Predicted effects of sequence changes in a minibinder against a NUDIX domain-containing protein from Nonomuraea

The target is a NUDIX domain-containing protein from Nonomuraea; the sequence shown may be one domain of it.

Target sequence: MANHRDSVQRVGAYAICINEEAAILLSRFAEPDCRWGPPGGGVEHGEHPADGVVREVHEETGYRVKVVRLLGVHSNVWHSPDAEVHATNLLYEVAVVGGCLQNETGGSSDQAAWVSLAELPERRHTELLDVGLDLFRCSPPEGRIDVTA

Starting binder sequence: SYNFNEEKLSKLLDGLKASKKKKTDLSPSDKRAYQSFIEFLEQILADQKKNGGKIKKETFKHWKKQIRAHFAMIAASADKELADAYNELISSQ

Co-folded model of the target and the binder:
């Protein structure tokens, strides 16, 4: 039953990881979505979002990362057949400290890659990625990107 | 000591402003990317001057990454003169 009784709050934590060659670490949603986005996902009960982003990056990409800074917050509402979801997404800049690039198996993502920022317009990608890139490039003091236009 | 050469910063900044004005076929997204880069360079030039031209190593490295990200977002439309100004800035120490 899809109605407002099934409204839920979700906290997500996502990583912006850009190397010295202006390439960004991304993961791709498995079929049928297939969009590229920052690695990340839901923060678990009792888990600090900064720990959540480290865990998700490892699961989706194989890299161990450290958090460099909090970039900001993205808030959106989306609908599924079962619920209206208010997602509060924390975006962290992270740096690789170990591991090696590997694709996730058996999860919500199916590929991880370093993707040149210049090539992003040629790839299907999430709005969350665009917000994260703007937060990274502009460092707004409120941690918010205003997209009213 | 870490800093960006202010003459090279100003040269890139002027180039971006001229390129944005000259290009009449930029998409709204591309225009915003140019404007964001202009504003960022204006901000770091002002901040560097306020600090007497002395920037902490980590701030300099971070600004360098941000500059590379900004340029990557406009690289497809950048002419040789703009790309040269960018490369001169980013390769200097």
């Amino acid at each position: 039953m899809a109605n407002h009784r099934d409204s839920v709050q979700r906290v997500g934590a996502y990583a912006i990881c850009i190397n010295e060659e202006a390439a960004i670490l991304l993961s791709r949603f498995a079929e049928p979505d297939c969009r590229w986005g920052p690695p990340g996902g839901g923060v678990e009960h009792g888990e600090h979002p900064a720990d959540g982003v480290v865990r998700e990056v490892h699961e989706e990409t194989g890299y161990r990362v450290k958090v460099v800074r909090l970039l900001g917050v993205h808030s959106n509402v989306w609908h599924s057949p079962d619920a209206e979801v208010h997602a509060t997404n924390l975006l962290y800049e992270v740096a690789v400290v170990g591991g090696c690039l590997q694709n996730e198996t058996g999860g919500s993502s199916d590929q991880a890659a370093w993707v040149s920022l210049a090539e992003l317009p040629e790839r299907r990608h999430t709005e969350l990625l665009d917000v994260g890139l703007d937060l990274f490039r502009c460092s707004p003091p409120e941690g918010r990107i205003d997209v009213t236009a | 000591s870490y800093n960006f050469n202010e003459e090279k910063l100003s040269k890139l900044l002027d180039g971006l402003k001229a390129s944005k004005k000259k290009k009449t076929d930029l998409s709204p997204s591309d225009k915003r990317a140019y404007q964001s880069f202009i504003e960022f360079l204006e901000q770091i030039l002002a901040d560097q001057k306020k600090n007497g031209g002395k920037i902490k190593k980590e701030t300099f490295k971070h600004w360098k990454k941000q500059i590379r990200a900004h340029f990557a977002m406009i690289a497809a439309s950048a002419d040789k003169e703009l790309a040269d100004a960018y490369n001169e800035l980013i390769s200097s120490q």

All structures and binding effects described here are computed, not measured, and none should be taken as an experimental result.

Round 1 takes the starting design as the parent and tests one change in binder helix 3, Ala72 to Val. Flag on Ala72 to Val: possible affinity loss, and a large one by prediction. In the parent, Ala72 makes a small nonpolar contact with target Leu117, which lies in a helix. With Val72 the model finds no reliable placement for the binder, so no new contacts can be read. Valine is only slightly larger and equally nonpolar, and the contacts do not explain so large a drop. The starting design remains the parent.

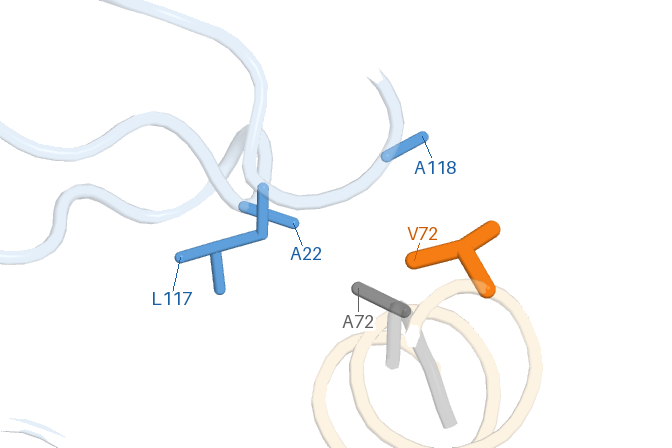
Close-up of binder Ala72 to Val, with the old side chain in gray, the new one in orange and target residues Ala22, Leu117 and Ala118 in blue. Throughout, dashed lines are the polar contacts of just the one model drawn; the discussion ignores those that don't recur across predictions.

Round 2 tests three changes together: Ser36 to Trp in helix 2, and Gln66 to Asp and His70 to Lys in helix 3. Taken together, they may well bind the target far less tightly than the parent, according to the model. Ser36 sits at the edge of the interface, near target Arg137 and Cys138. Gln66 does more, hydrogen bonding to the backbone of Phe136 and to Ser139 while resting against the Phe136 ring. His70 hydrogen bonds to Arg137, both backbone and side chain, and packs against it. The variant has no dependable predicted pose, so the fate of these contacts is unknown and the blame cannot be divided. The parent is unchanged.

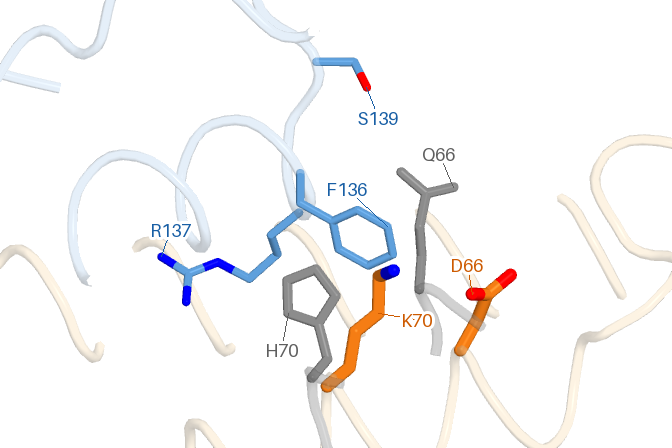
Close-up of binder Gln66 to Asp and His70 to Lys, with target residues Phe136, Arg137 and Ser139.

Round 3 tests His70 to Lys by itself. Log entry, His70 to Lys against the parent: predicted far worse. This isolates one of the changes in round 2 and shows that it is enough for a large predicted loss, while Trp36 and Asp66 remain unjudged. His70 is closely engaged with target Arg137 in the parent; the lysine variant gives no trustworthy pose. A likely factor is charge, since lysine brings a positive group towards an arginine that is also positive. The parent stays as it was.

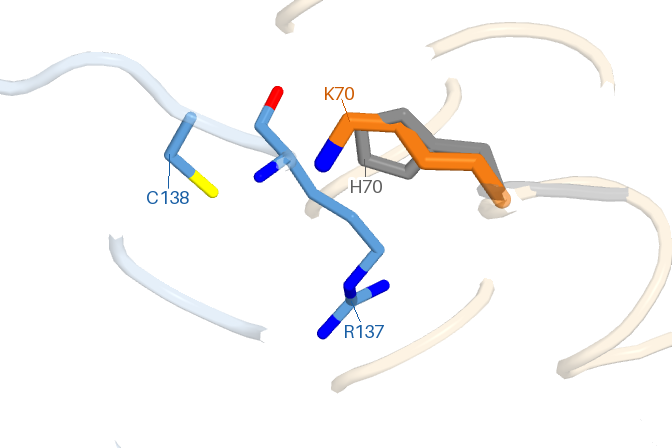
Close-up of binder His70 to Lys, laid onto the parent's pose, with target residues Arg137 and Cys138.

Round 4 tests four changes in helix 3: Lys65 to Glu, Arg68 to Pro, Ala69 to Thr and His70 to Arg. The way we see it, the set is a large predicted loss for binding. In the parent, Lys65 hydrogen bonds to the backbone of target Ile18, in a strand. Arg68 forms a salt bridge with Glu20, in a loop, and hydrogen bonds to its backbone. Ala69 lies against Phe136 and Arg137, and His70 holds Arg137. The model cannot place the variant with confidence. Proline has no charge with which to replace the Arg68 salt bridge, which probably contributes, but the four effects cannot be separated. The parent is kept.

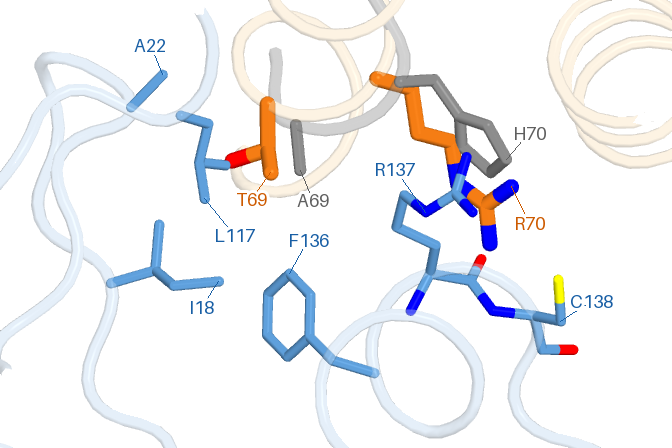
Close-up of binder Ala69 to Thr and His70 to Arg, laid onto the parent's pose, with target residues Ile18, Ala22, Leu117, Phe136, Arg137 and Cys138.

Round 5 tests Lys65 to Pro, Arg68 to Tyr and Ala69 to Leu, all in helix 3. For binding to the target, this combination is predicted to be detrimental. Here the new contacts are visible, and many look favorable. Pro65 packs against Ile18 and Phe136, and Leu69 reaches Ile18, Leu117, Leu133, Phe136 and Arg137. Tyr68 keeps a hydrogen bond to the backbone of Glu20 and touches Ala22. Elsewhere, Ser36 gains a hydrogen bond to Arg137 and His62 gains one to Glu93, while His70 loses its bond to the Arg137 backbone. The missing salt bridge between Arg68 and Glu20 may outweigh the added nonpolar contact, though no single change can be blamed. The parent does not change.

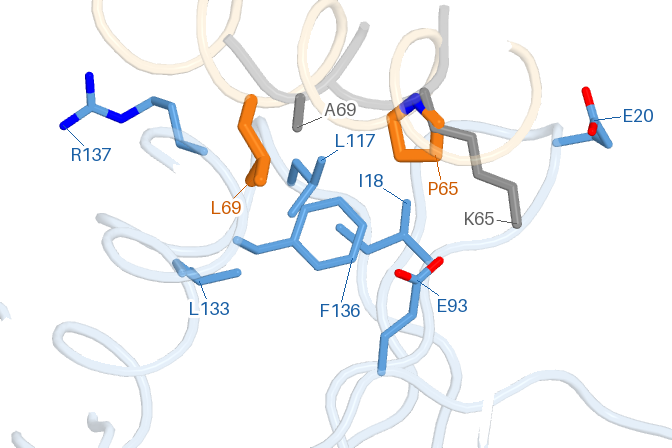
Close-up of binder Lys65 to Pro and Ala69 to Leu, with target residues Ile18, Glu20, Glu93, Leu117, Leu133, Phe136 and Arg137.

Round 6 tests Gln66 to His, His70 to Lys and Met73 to Leu, again in helix 3. Together they make predicted binding stronger, and all three are carried into a new parent. The binder shifts on the target. His66 still packs against Phe136 but now hydrogen bonds to Glu93, in a strand. Lys70 has only marginal contact with Phe136, Arg137 and Ser139. Met73 touched Arg137 alone, whereas Leu73 packs on Leu117, Phe136 and Arg137, and its backbone hydrogen bonds to Arg137. In helix 2, Ser29 gains hydrogen bonds to Asp134 and Arg137, and Asp30 gains a salt bridge with Arg137. His62 loses its packing on Arg69 and Phe136, and Lys65 its bond to Ile18. The wider nonpolar contact of Leu73 may help, but the credit belongs to the set, especially as His70 to Lys fared badly alone.

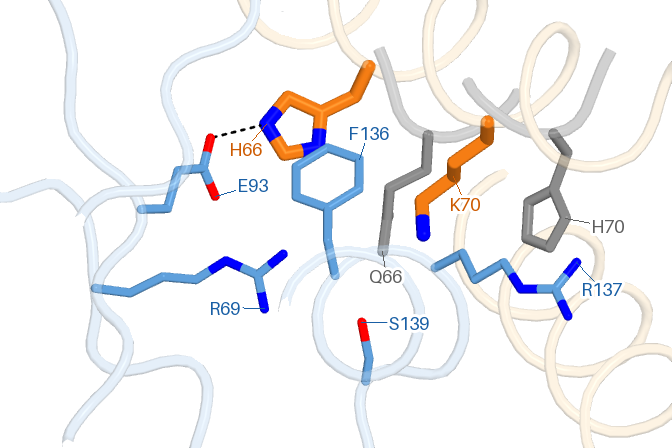
Close-up of binder Gln66 to His and His70 to Lys, with target residues Arg69, Glu93, Phe136, Arg137 and Ser139.

Round 7 tests Lys65 to Leu on the new parent. Flag on Lys65 to Leu: possible affinity loss, by prediction. Lys65 now lies against target Asn19 and Glu20; Leu65 keeps both contacts and adds Ile18. The contact list therefore shows no loss. One possible cost is the lysine's positive charge, which suits the neighborhood of the negative Glu20. Lys65 stays in the parent.

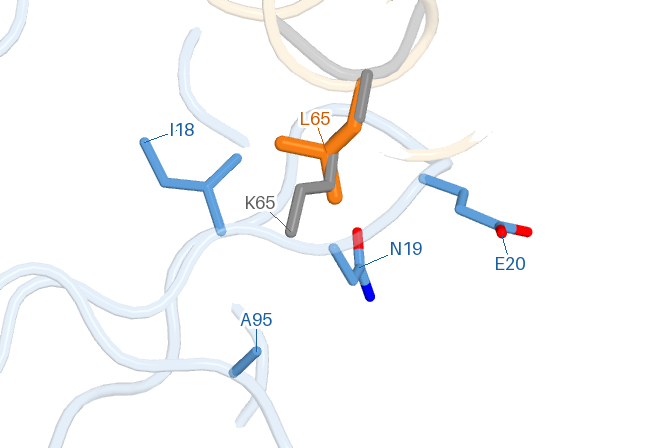
Close-up of binder Lys65 to Leu, with target residues Ile18, Asn19, Glu20 and Ala95.

Round 8 tests Arg32 to Met in helix 2. Taken alone, the Arg32 to Met variant may well bind the target more tightly than the parent, the model suggests, and Met32 is carried forward. Both side chains pack on target Cys138, at the end of the same helical stretch as Phe136 and Arg137. The uncharged, flexible methionine is probably a better match for this weakly polar residue. The gain comes even though Ser29 loses its hydrogen bond to Asp134.

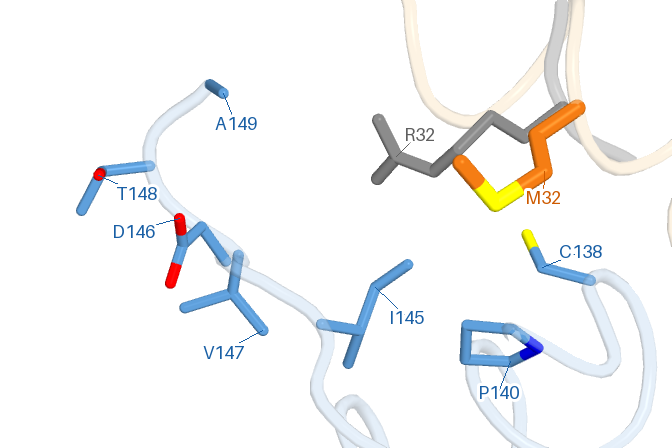
Close-up of binder Arg32 to Met, with target residues Cys138, Pro140, Ile145, Asp146, Val147, Thr148 and Ala149.

Round 9 tests four changes: Lys23 to Gln in a loop, Ser29 to Val in helix 2, and Lys65 to Leu and Ala72 to Val in helix 3. Log entry, the four changes against the parent: predicted better. All four pass into the new parent. Residue 23 has no steady contact with the target before or after. Val29 gives up a hydrogen bond to Arg137 and packs on Asp134 instead. Leu65 adds Ile18 to its contacts with Asn19 and Glu20, Val72 touches Ala118 as well as Leu117, and Arg68 gains packing on Ala22. The extra nonpolar contact in helix 3 may contribute. Lys65 to Leu and Ala72 to Val were each unfavorable alone in earlier parents, so their value appears to depend on context.

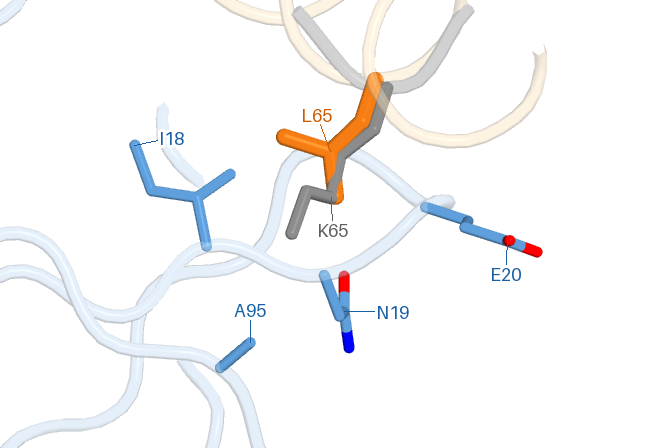
Close-up of binder Lys65 to Leu, with target residues Ile18, Asn19, Glu20 and Ala95.

Round 10 tests Ala33 to Glu in helix 2 with Lys61 to Tyr, His66 to Asn and Val72 to Leu in helix 3. As we see it, the combination is a large predicted loss for binding. In the parent, Ala33 packs on Arg137, Lys61 forms a salt bridge with Glu20, His66 bonds to Glu93 and covers Phe136, and Val72 sits on Leu117 and Ala118. The variant yields no pose that can be relied on. Tyrosine cannot replace the charge of Lys61, a plausible part of the loss, but the changes are not isolated. The parent stands.

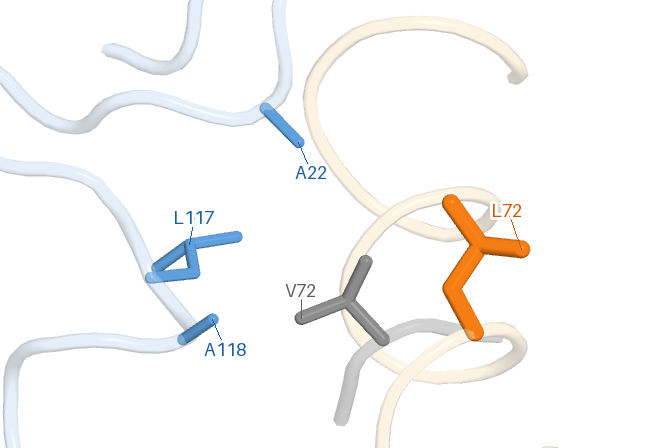
Close-up of binder Val72 to Leu, laid onto the parent's pose, with target residues Ala22, Leu117 and Ala118.

Round 11 tests Asp30 to Trp in helix 2. For binding to the target, this change is predicted to be strongly detrimental. Asp30 forms a salt bridge with target Arg137, and Trp30 makes only slight contact with the same residue. The simplest inference is that an uncharged ring, however large, does not make up for the lost charge pair. Asp30 is retained in the parent.

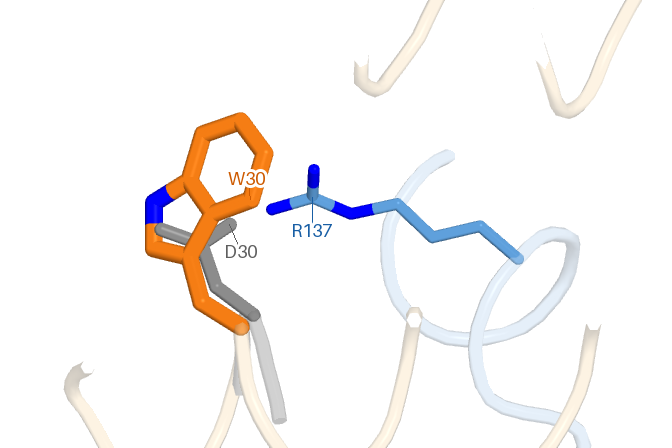
Close-up of binder Asp30 to Trp, with target residue Arg137.

Round 12 tests Val29 to Asp and Ala33 to Asn in helix 2, and Lys70 to Leu in helix 3. Together they make predicted binding much weaker. Val29 packs on target Asp134, Ala33 on Arg137, and Lys70 makes only light contact with Phe136 and Arg137. The variant cannot be placed reliably. Asp29 would bring a negative charge close to the negative Asp134, which may be part of the problem, though the shares of the other two changes are unknown. The parent is unchanged.

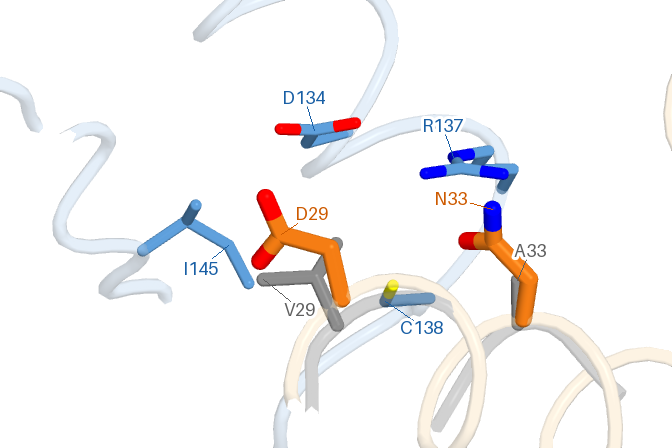
Close-up of binder Val29 to Asp and Ala33 to Asn, laid onto the parent's pose, with target residues Asp134, Arg137, Cys138 and Ile145.

Round 13 tests Ser36 to Thr in helix 2, with Leu65 to Phe and Val72 to Trp in helix 3. Flag on this set: possible affinity loss, predicted to be large. Ser36 hydrogen bonds to the backbone of Arg137 and Cys138; Thr36 keeps only the bond to Cys138. Phe65 touches the same residues as Leu65, and Trp72 adds Ala22 to Leu117 and Ala118. Lys70, Leu73 and Ile74 also gain contacts. Against this, Lys61 loses its salt bridge with Glu20, His66 its bond to Glu93, and Ala69 its packing on Ile18. Those lost polar links may outweigh the added bulk, but no one change can be singled out. The parent is kept.

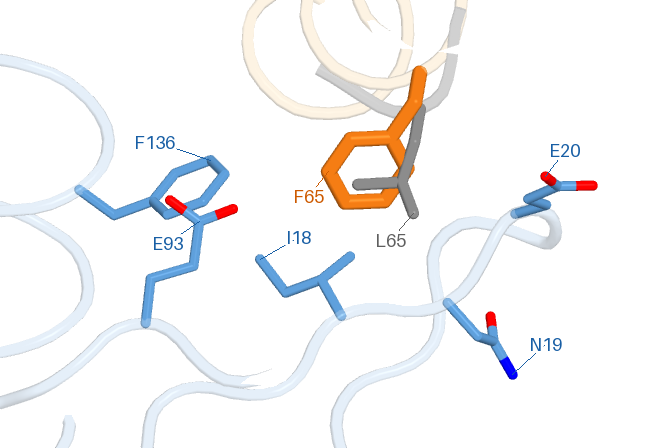
Close-up of binder Leu65 to Phe, with target residues Ile18, Asn19, Glu20, Glu93 and Phe136.

Round 14 tests Ala69 to Val in helix 3. Taken alone, the Ala69 to Val variant may well bind the target less tightly than the parent, by prediction. Val69 keeps the contacts with Ile18 and Phe136 and adds Leu117. Around it, however, Leu65 loses Asn19 and Glu20, and Val72 loses Ala118, while Arg68 and Lys70 pick up new contacts. The larger side chain may disturb its neighbors more than it helps locally. Ala69 remains.

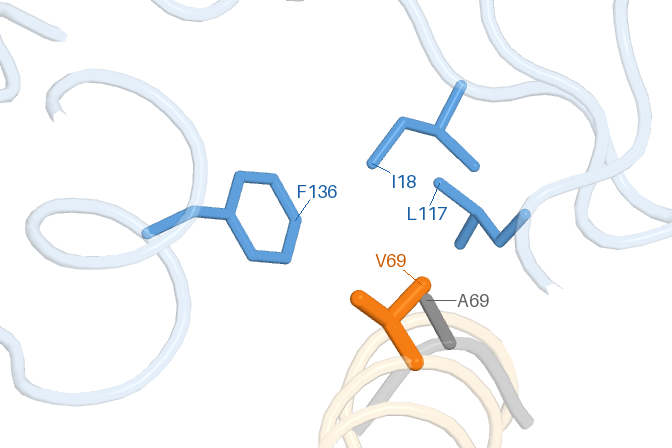
Close-up of binder Ala69 to Val, with target residues Ile18, Leu117 and Phe136.

Round 15 tests Met32 to Leu in helix 2. Log entry, Met32 to Leu against the parent: predicted equivalent. Both residues pack on target Cys138, and both are nonpolar and similar in size, which fits the result. Lys70 gains a hydrogen bond to the backbone of Phe136 but also comes near the like-charged Arg69. The parent keeps Met32.

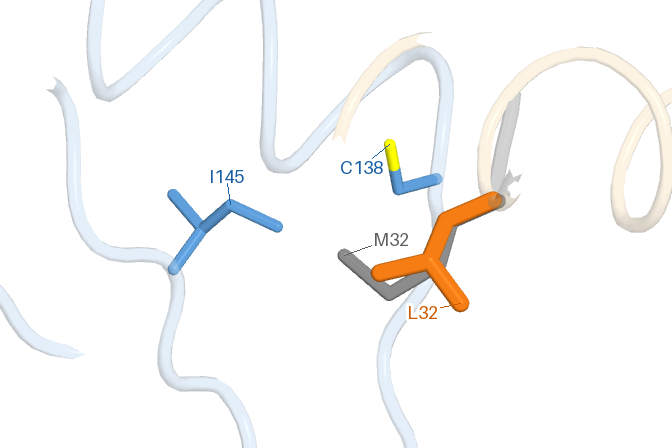
Close-up of binder Met32 to Leu, with target residues Cys138 and Ile145.

The best design overall is therefore the parent established in round 9. It carries Lys23 to Gln, Ser29 to Val, Arg32 to Met, Lys65 to Leu, Gln66 to His, His70 to Lys, Ala72 to Val and Met73 to Leu, and is predicted to bind far better than the starting design.

Final binder sequence: SYNFNEEKLSKLLDGLKASKKKQTDLSPVDKMAYQSFIEFLEQILADQKKNGGKIKKETFKHWKLHIRAKFVLIAASADKELADAYNELISSQ

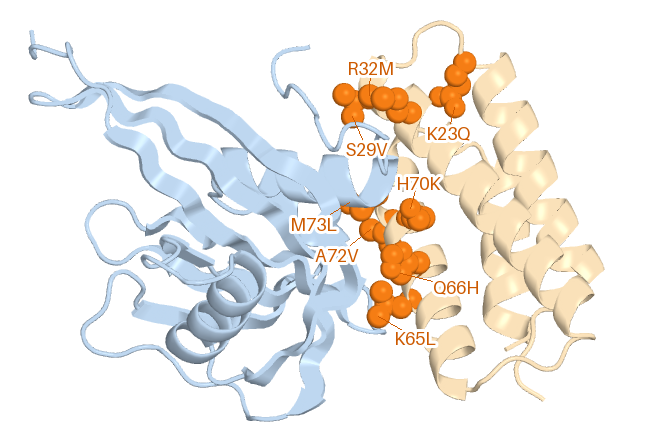
The whole final complex, with the target in pale blue, the binder in pale orange and the side chains that differ from the start as orange spheres.

What the predictions favor is a binder that joins nonpolar packing to a few well-placed charges. The clearest evidence comes from single changes. Position 30 wants a negative side chain for target Arg137, and position 32 an uncharged, nonpolar one against Cys138, where Met and Leu serve equally. Position 69 favors small Ala: Val is worse alone, and Thr and Leu appear only in losing sets.

Other lessons are less certain because changes came together. Arg68 and Lys61 both pair with Glu20, and every set replacing either one loses. Ser36 bonds to the backbone of Arg137 and Cys138, and neither set replacing it succeeds. His66, facing Glu93 and Phe136, and Leu73, spanning Leu117, Phe136 and Arg137, arrived in a winning set. Small nonpolar residues at 29 and 33 belong to the best design, while polar or acidic replacements there appear only in losing sets.

Positions 65, 70 and 72 depend on context. Leu65, Lys70 and Val72 all belong to the best design, yet each is unfavorable as a single change in an earlier parent. The predictions advise against giving up the charge pairs with Glu20 and Arg137, placing an acid beside Asp134, or assuming that a larger side chain with more contacts will bind better.